Scientist: The target is a carrier domain-containing protein, with this sequence: MDELIKELKIKLIDTLNLMDVTPDDIDENAQFVGGELGIDSIDVLEMVVMIEKDYQVTINNKEIGEKVFSTLTALAEYISENSSRSSS

The starting minibinder is: SPLSEPELAELLRPLAVEYLREAAKNGEDLDEAARALVAKFMAVNFGGGSDENIYRAVEKALREVKAEQ

Predicted starting complex, target first:
């Protein structure tokens, strides 16, 4: 879990082109959208595409989308439970 | 609504184009890829914006990528 969260922080910085942000700056339990990082709903659209590409996890249900994009921890938990890539 | 309908479409189109270009590169059916992309965008459309803008942006992107093929 902790390694996946660290990886997701790096991918989030790279995917969203977050300037002057390190993984240690990201609170994985804080509100994801509209939090202090300035992540907006368009950024989440980019992440949905990246997550499918990199982890083979499809998020295409609104109830699931709202839950898993509440915090980075919630996203990591969903990926861990549903990814074919991260088995073992 | 945090975004107007034209603003949302203009922001989504480049993302949709990139997605569909990758699908084309991988030999995927572009119409199926476009439908899958709409479903993903709908899942995270938290602002309650118009579903029509998502369809419009993806449709425009689909036409653009098909013309490139």
């Amino acid at each position: 879990m902790d390694e996946l969260i660290k990886e997701l922080k790096i991918k989030l910085i790279d995917t969203l082109n977050l300037m002057d942000v390190t993984p240690d700056d990201i609170d994985e339990n804080a509100q994801f959208v509209g939090g202090e990082l300035g992540i907006d709903s368009i950024d989440v659209l980019e992440m949905v595409v990246m997550i499918e590409k990199d982890y083979q996890v499809t998020i295409n249900n609104k109830e699931i989308g709202e839950k898993v994009f509440s915090t980075l921890t919630a996203l990591a938990e969903y990926i861990s439970e549903n990814s074919s890539r991260s088995s073992s | 609504s945090p975004l107007s309908e034209p603003e949302l479409a203009e922001l989504l189109r480049p993302l949709a184009v990139e997605y569909l270009r990758e699908a084309a590169k991988n030999g995927e059916d572009l119409d199926e890829a476009a439908r899958a992309l709409v479903a993903k965008f709908m899942a995270v459309n938290f602002g309650g914006g118009s579903d029509e803008n998502i369809y419009r942006a993806v449709e425009k992107a689909l036409r653009e990528v098909k013309a490139e093929q």

All structures and outcomes here are computed predictions about the binding interface, not measurements.

In the first round, what do L11K/A39K do to the binder?

Colleague: The modelled interface improves, and this variant becomes the current lead. In helix 1, Lys11 keeps leucine's contact with target Ile42 and adds a salt bridge to target Asp40. In helix 2, Lys39 rests against target Asn60, which alanine only grazed. Nearby packing shifts, and binder Tyr19 loses its hydrogen bond to target Glu52. Lysine's long stem and charged tip plausibly suit both sites, but neither change can take the credit alone.

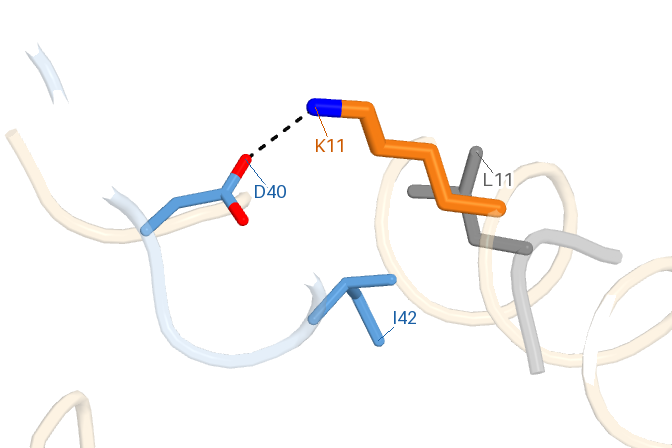
L11K is shown with the old side chain in gray, the new one in orange, and target Asp40 and Ile42 in blue. These views use one predicted model apiece and draw its polar contacts as dashes; the discussion ignores those that don't recur across predictions.

Scientist: What about M42Q/V44M, in helix 2?

Colleague: The predicted effect is strongly negative, with no reliable bound arrangement. Binder Met42 only brushed target Lys62, whereas binder Val44 nestled against target Val44, Leu45 and Phe69 and made a backbone hydrogen bond to target Ser41. Methionine may be too long for that hydrophobic patch, though the changes are not separated.

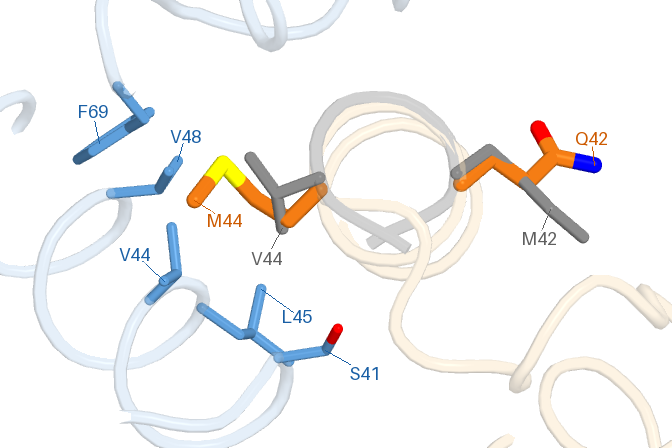
M42Q/V44M is overlaid on the earlier pose, near target Ser41, Val44, Leu45 and Phe69.

Scientist: And Y19M, in helix 1?

Colleague: It is predicted to impair binding severely. Tyr19 lay against target Val49, and with methionine the binder cannot be placed with confidence. The ring may offer a shape that a flexible chain fails to reproduce.

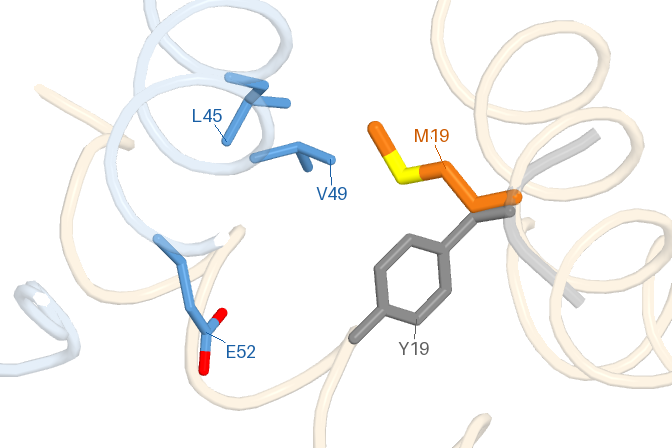
Y19M appears beside target Leu45, Val49 and Glu52.

Scientist: How does K40Y/F41I fare in helix 2?

Colleague: It underperforms badly in silico, yielding no dependable complex. Lys40 touched target Val48 and formed a salt bridge with target Glu52, while Phe41 covered target Ser41, Ile42 and Leu45. Losing the charge pair, reshaping the packing, or both could be responsible.

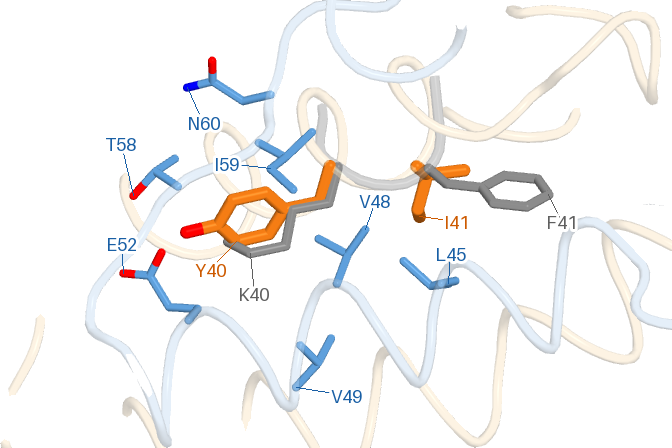
K40Y/F41I is shown with target Leu45, Val48, Glu52 and Asn60.

Scientist: What does F41K do on its own?

Colleague: The predicted effect is positive, so it joins the current lead. Lys41 still lies against target Ile42 and Leu45, and now hydrogen-bonds to target Ser41, while binder Val44 loses its backbone bond to that serine. Binder Phe46 trades target Gly65 for target Val44. A greasy stem with a polar end seems to suit this partly polar spot.

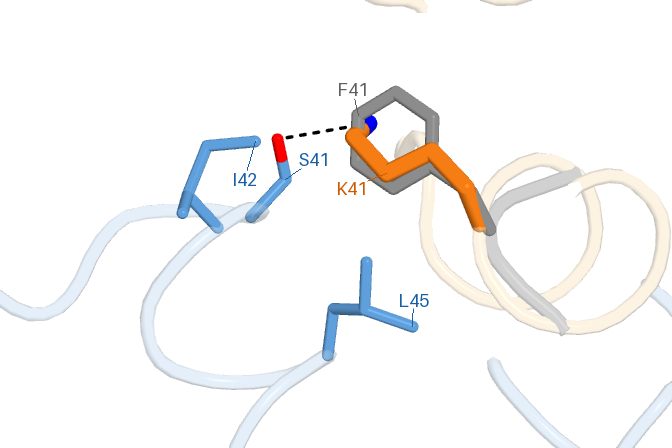
F41K faces target Ser41, Ile42 and Leu45.

Scientist: What follows from V17A/K41F?

Colleague: The modelled interface deteriorates. Binder position 17, in helix 1, has no lasting target contact with either residue. Phe41 restores the earlier packing and binder Val44's backbone bond, but gives up the side-chain hydrogen bond to target Ser41. That agrees with the previous round, although Ala17 could contribute.

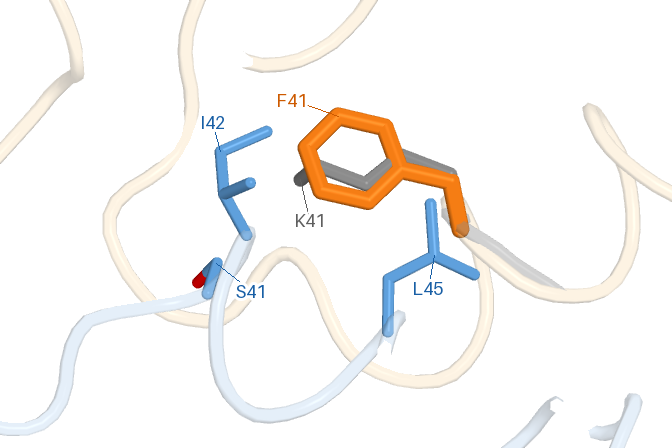
K41F is drawn with target Ser41, Ile42 and Leu45.

Scientist: And a neutral polar residue there, K41Q?

Colleague: That is predicted to impair binding. Gln41 keeps the hydrogen bond to target Ser41 and the contact with target Leu45, but loses target Ile42. The hydrogen bond alone appears insufficient, so lysine's reach or charge probably matters too.

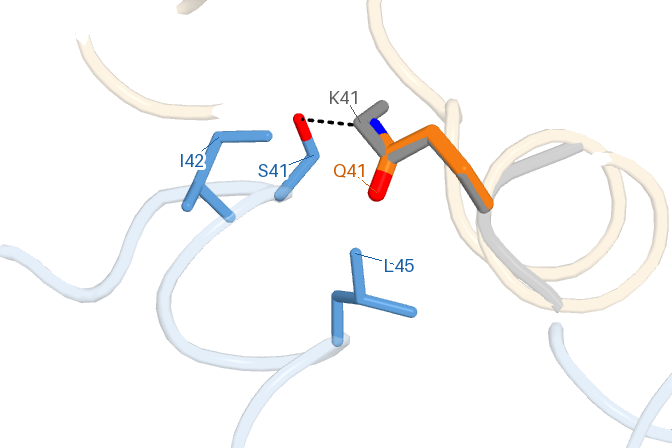
K41Q sits near target Ser41, Ile42 and Leu45.

Scientist: What happens with L3P/K40R?

Colleague: The modelled interface deteriorates sharply. Arg40 preserves the contact with target Val48 and the salt bridge to target Glu52. In the binder's opening loop, however, Pro3 loses leucine's hold on target Asp40 and Ile42. This points toward the proline, without clearing the bulkier arginine.

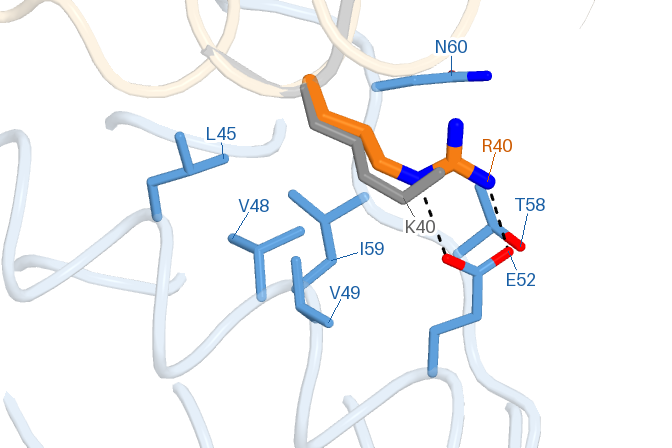
K40R is shown among target Val48, Val49, Glu52 and Asn60.

Scientist: How about K11I/A43T?

Colleague: The pair is predicted to impair binding greatly, and no trustworthy placement emerges. Isoleucine cannot replace Lys11's salt bridge to target Asp40. In helix 2, Ala43 fitted against target Asn60 and Asn61, where branched threonine may crowd the loop. Either change could account for the result.

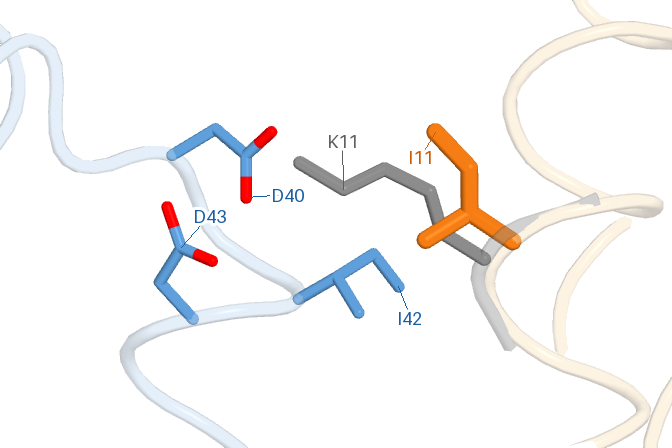
K11I is superimposed on the earlier pose, beside target Asp40, Ile42 and Asp43.

Scientist: What do the predictions say of A43N/N45K?

Colleague: The effect is strongly negative, and the predicted binding position becomes uncertain. Asn43 puts a larger polar group where alanine met target Asn60 and Asn61. Binder Asn45, in the loop after helix 2, only skimmed target Ser41, but replacing it might alter the loop's shape.

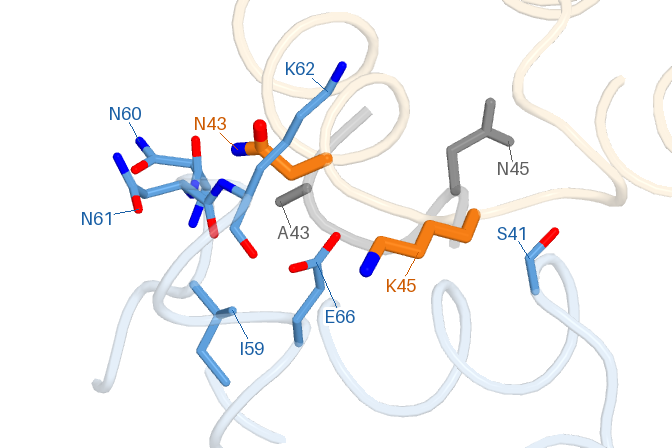
A43N/N45K is laid over the earlier pose, with target Ser41, Asn60 and Asn61.

Scientist: And K41F/R56K?

Colleague: It underperforms the current lead in silico. Binder position 56, in helix 3, makes no consistent target contact before or after. Phe41 again lies against target Ser41, Ile42 and Leu45 without lysine's hydrogen bond. The same outcome with a different companion change strengthens the case for Lys41.

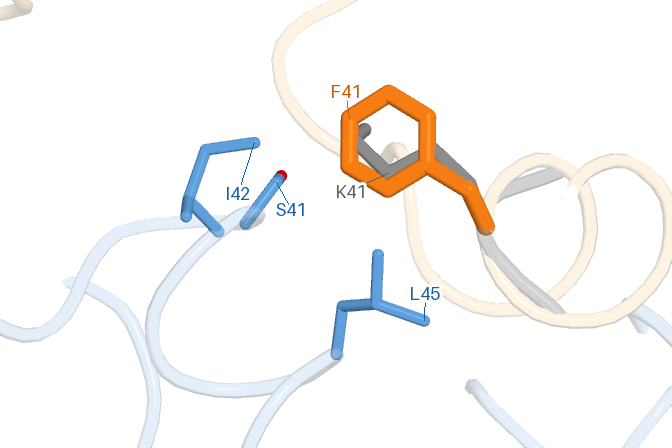
K41F appears alongside target Ser41, Ile42 and Leu45.

Scientist: What comes of K41E/V44I?

Colleague: The modelled interface deteriorates markedly. Glu41 retains target Leu45 but loses target Ile42 and the bond to target Ser41, and its charge may be unwelcome on this acidic stretch. Binder Ile44 keeps valine's partners and also touches target Ser41, though its extra bulk could carry a cost.

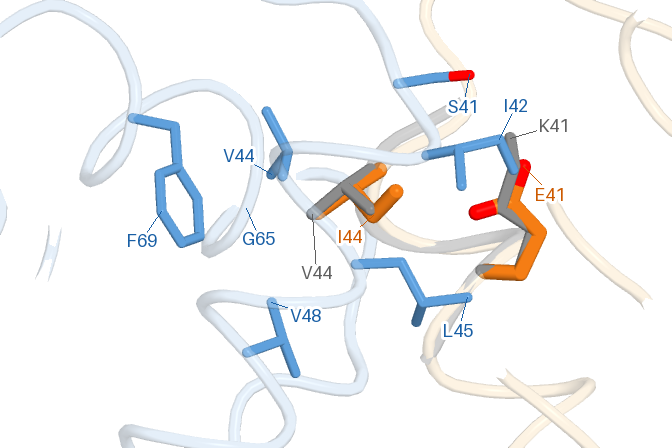
K41E/V44I is shown with target Ser41, Ile42, Val44, Leu45 and Phe69.

Scientist: How does A43E do alone?

Colleague: Its predicted effect is large and negative. Glu43 holds on to target Asn60 but not Asn61. Binder Lys40 also parts from target Val48, and binder Val44 from target Phe69, suggesting that the larger, charged side chain disturbs how helix 2 sits.

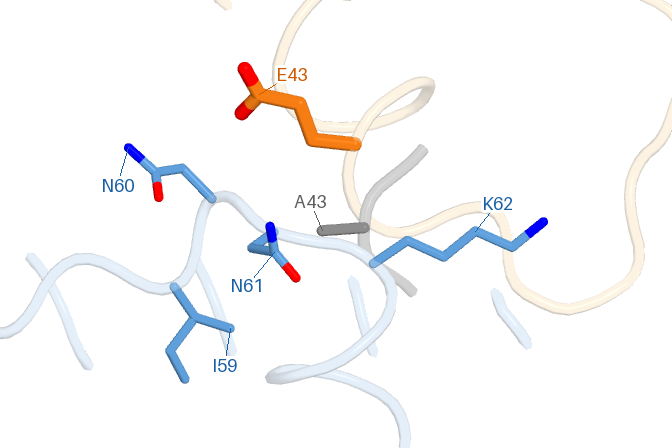
A43E lies by target Ile59, Asn60, Asn61 and Lys62.

Scientist: And an aromatic there, A43W?

Colleague: It underperforms by a wide margin in silico. Trp43 keeps target Asn60 and Asn61 and adds target Ile59, while contacts around target Asp40 rearrange. Those contacts do not explain the drop, but every replacement for Ala43 so far fits a preference for a small residue.

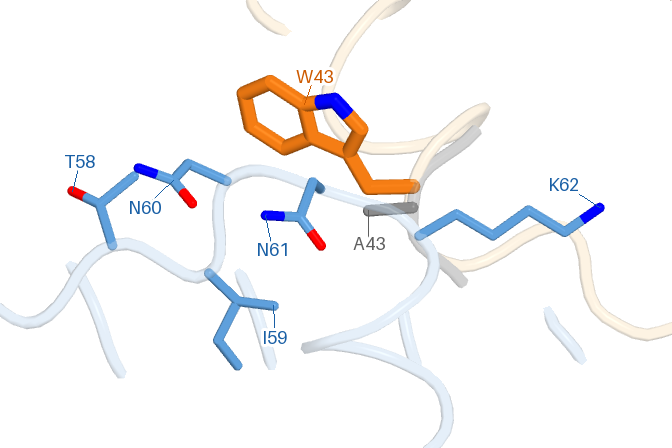
A43W is drawn beside target Ile59, Asn60 and Asn61.

Scientist: What is the result of K40F?

Colleague: It is predicted to impair binding severely, leaving no convincing docked structure. Phenylalanine is hydrophobic like the lysine stem that met target Val48, but it is broader and offers nothing to target Glu52. Bulk and lost charge may both matter.

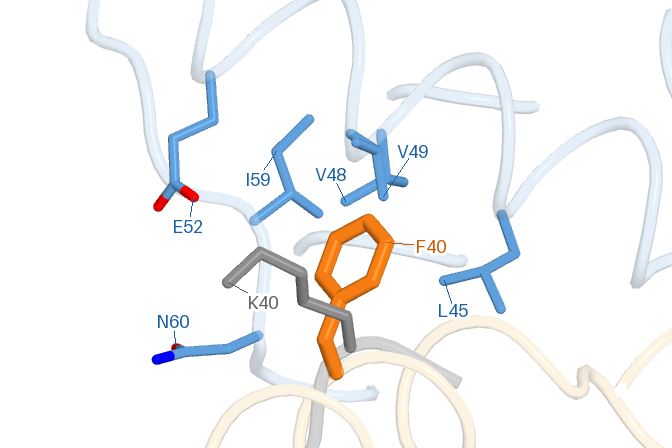
K40F is placed on the earlier pose, near target Leu45, Val48 and Glu52.

Scientist: What about something small, K40A?

Colleague: The modelled interface deteriorates greatly. Ala40 loses the salt bridge to target Glu52 and only grazes target Leu45, Val48, Ile59 and Asn60. Crowding is unlikely here, so the position seems to need length and a partner for that glutamate.

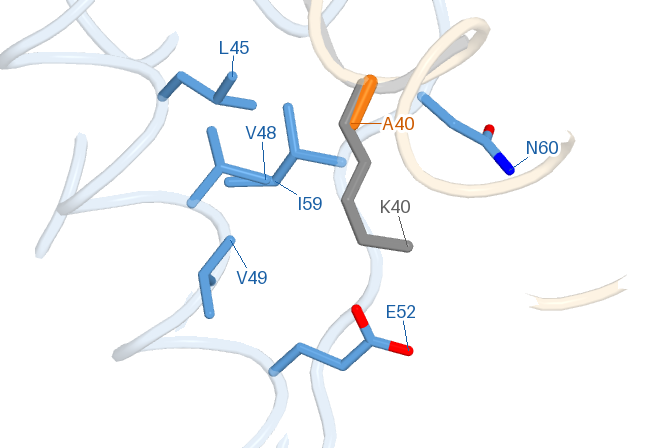
K40A is shown with target Leu45, Val48, Glu52, Ile59 and Asn60.

Scientist: How does V58M, in helix 3, compare?

Colleague: The predicted effect is essentially neutral, and the change is not kept. Neither side chain engages the target steadily, and the contact shifts elsewhere bring no clear net benefit.

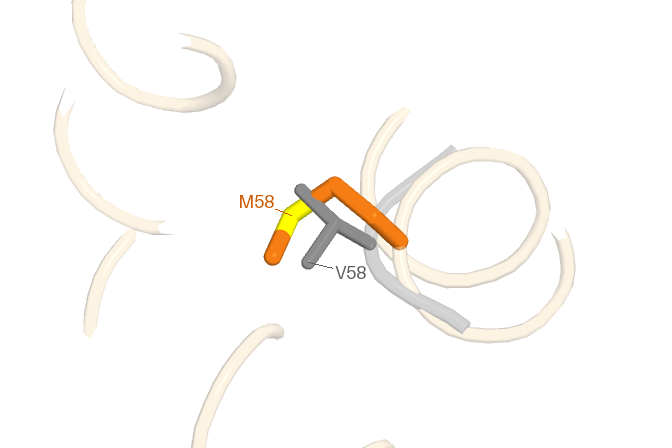
V58M is shown with no target residue close enough to draw.

Scientist: What does E18R/G49M do?

Colleague: It outperforms the current lead in silico and takes its place. In helix 1, Glu18 had no stable target partner, whereas Arg18 forms a salt bridge with target Glu46. Binder loop position 49 remains without steady contact. Binder Lys11, Val44 and Phe46 gain packing against target Asp40, Val48 and Ser41, respectively. The charge reversal is the likelier cause, though Met49 could act indirectly.

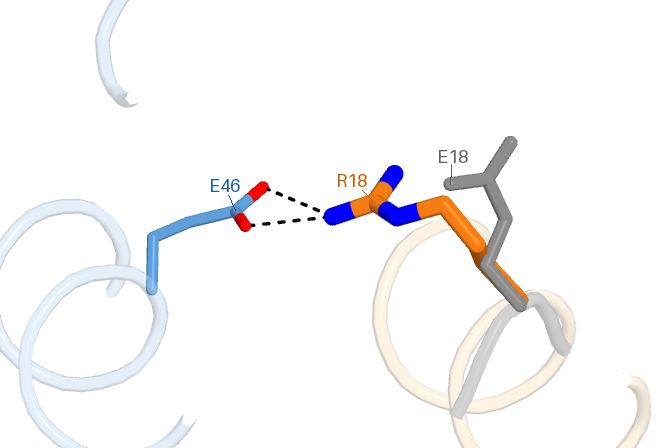
E18R is drawn with target Glu46.

Scientist: And Y19L/K40Y?

Colleague: The predicted effect is negative. Leu19 still meets target Val49. Tyr40 lies against target Val48 and Asn60, but makes a hydrogen bond to target Glu52 in place of the salt bridge. That may be a poorer exchange, although the smaller Leu19 could share the blame.

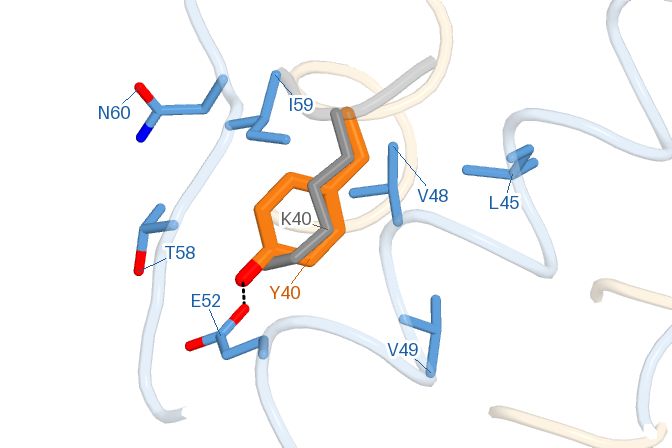
K40Y appears among target Val48, Val49, Glu52 and Asn60.

Scientist: Which design is best overall?

Colleague: The one carrying L11K/E18R/A39K/F41K/G49M, which far outperforms the start in silico and has a confidently predicted interface: SPLSEPELAEKLRPLAVRYLREAAKNGEDLDEAARALVKKKMAVNFGGMSDENIYRAVEKALREVKAEQ

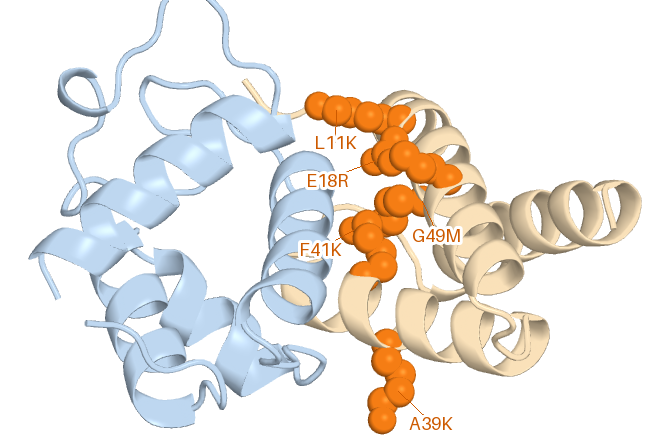
The whole final complex shows the target in pale blue, the binder in pale orange, and side chains that differ from the start as orange spheres.

Scientist: So what does this target want from a binder?

Colleague: The predictions favor a hydrophobic center bordered by positive charges. Binder Leu8, Leu12, Leu15 and Leu37 cover target Ile42 and Leu45, and binder Tyr19 meets target Val49. Binder Val44 fits against target Val44, Leu45, Val48 and Phe69, while binder Phe46 and Leu3 extend the interface from the loops.

Around that center, long basic side chains pair with acids: binder Lys11 with target Asp40 and Asp43, binder Arg18 with target Glu46, and binder Lys40 with target Glu52. Lysine is also favored at binder position 41, where it packs against target Ile42 and Leu45, although its hydrogen bond to target Ser41 is not evident in the final model. Binder Lys39 and the small Ala43 meet the target's Asn60 loop.

The predictions argue most directly against enlarging binder Ala43, making Lys40 nonpolar, swapping Tyr19 for methionine, or replacing Lys41 with glutamine or phenylalanine. Proline at binder position 3, glutamate at 41 and larger residues at 44 also look unfavorable, but that evidence comes only from paired changes.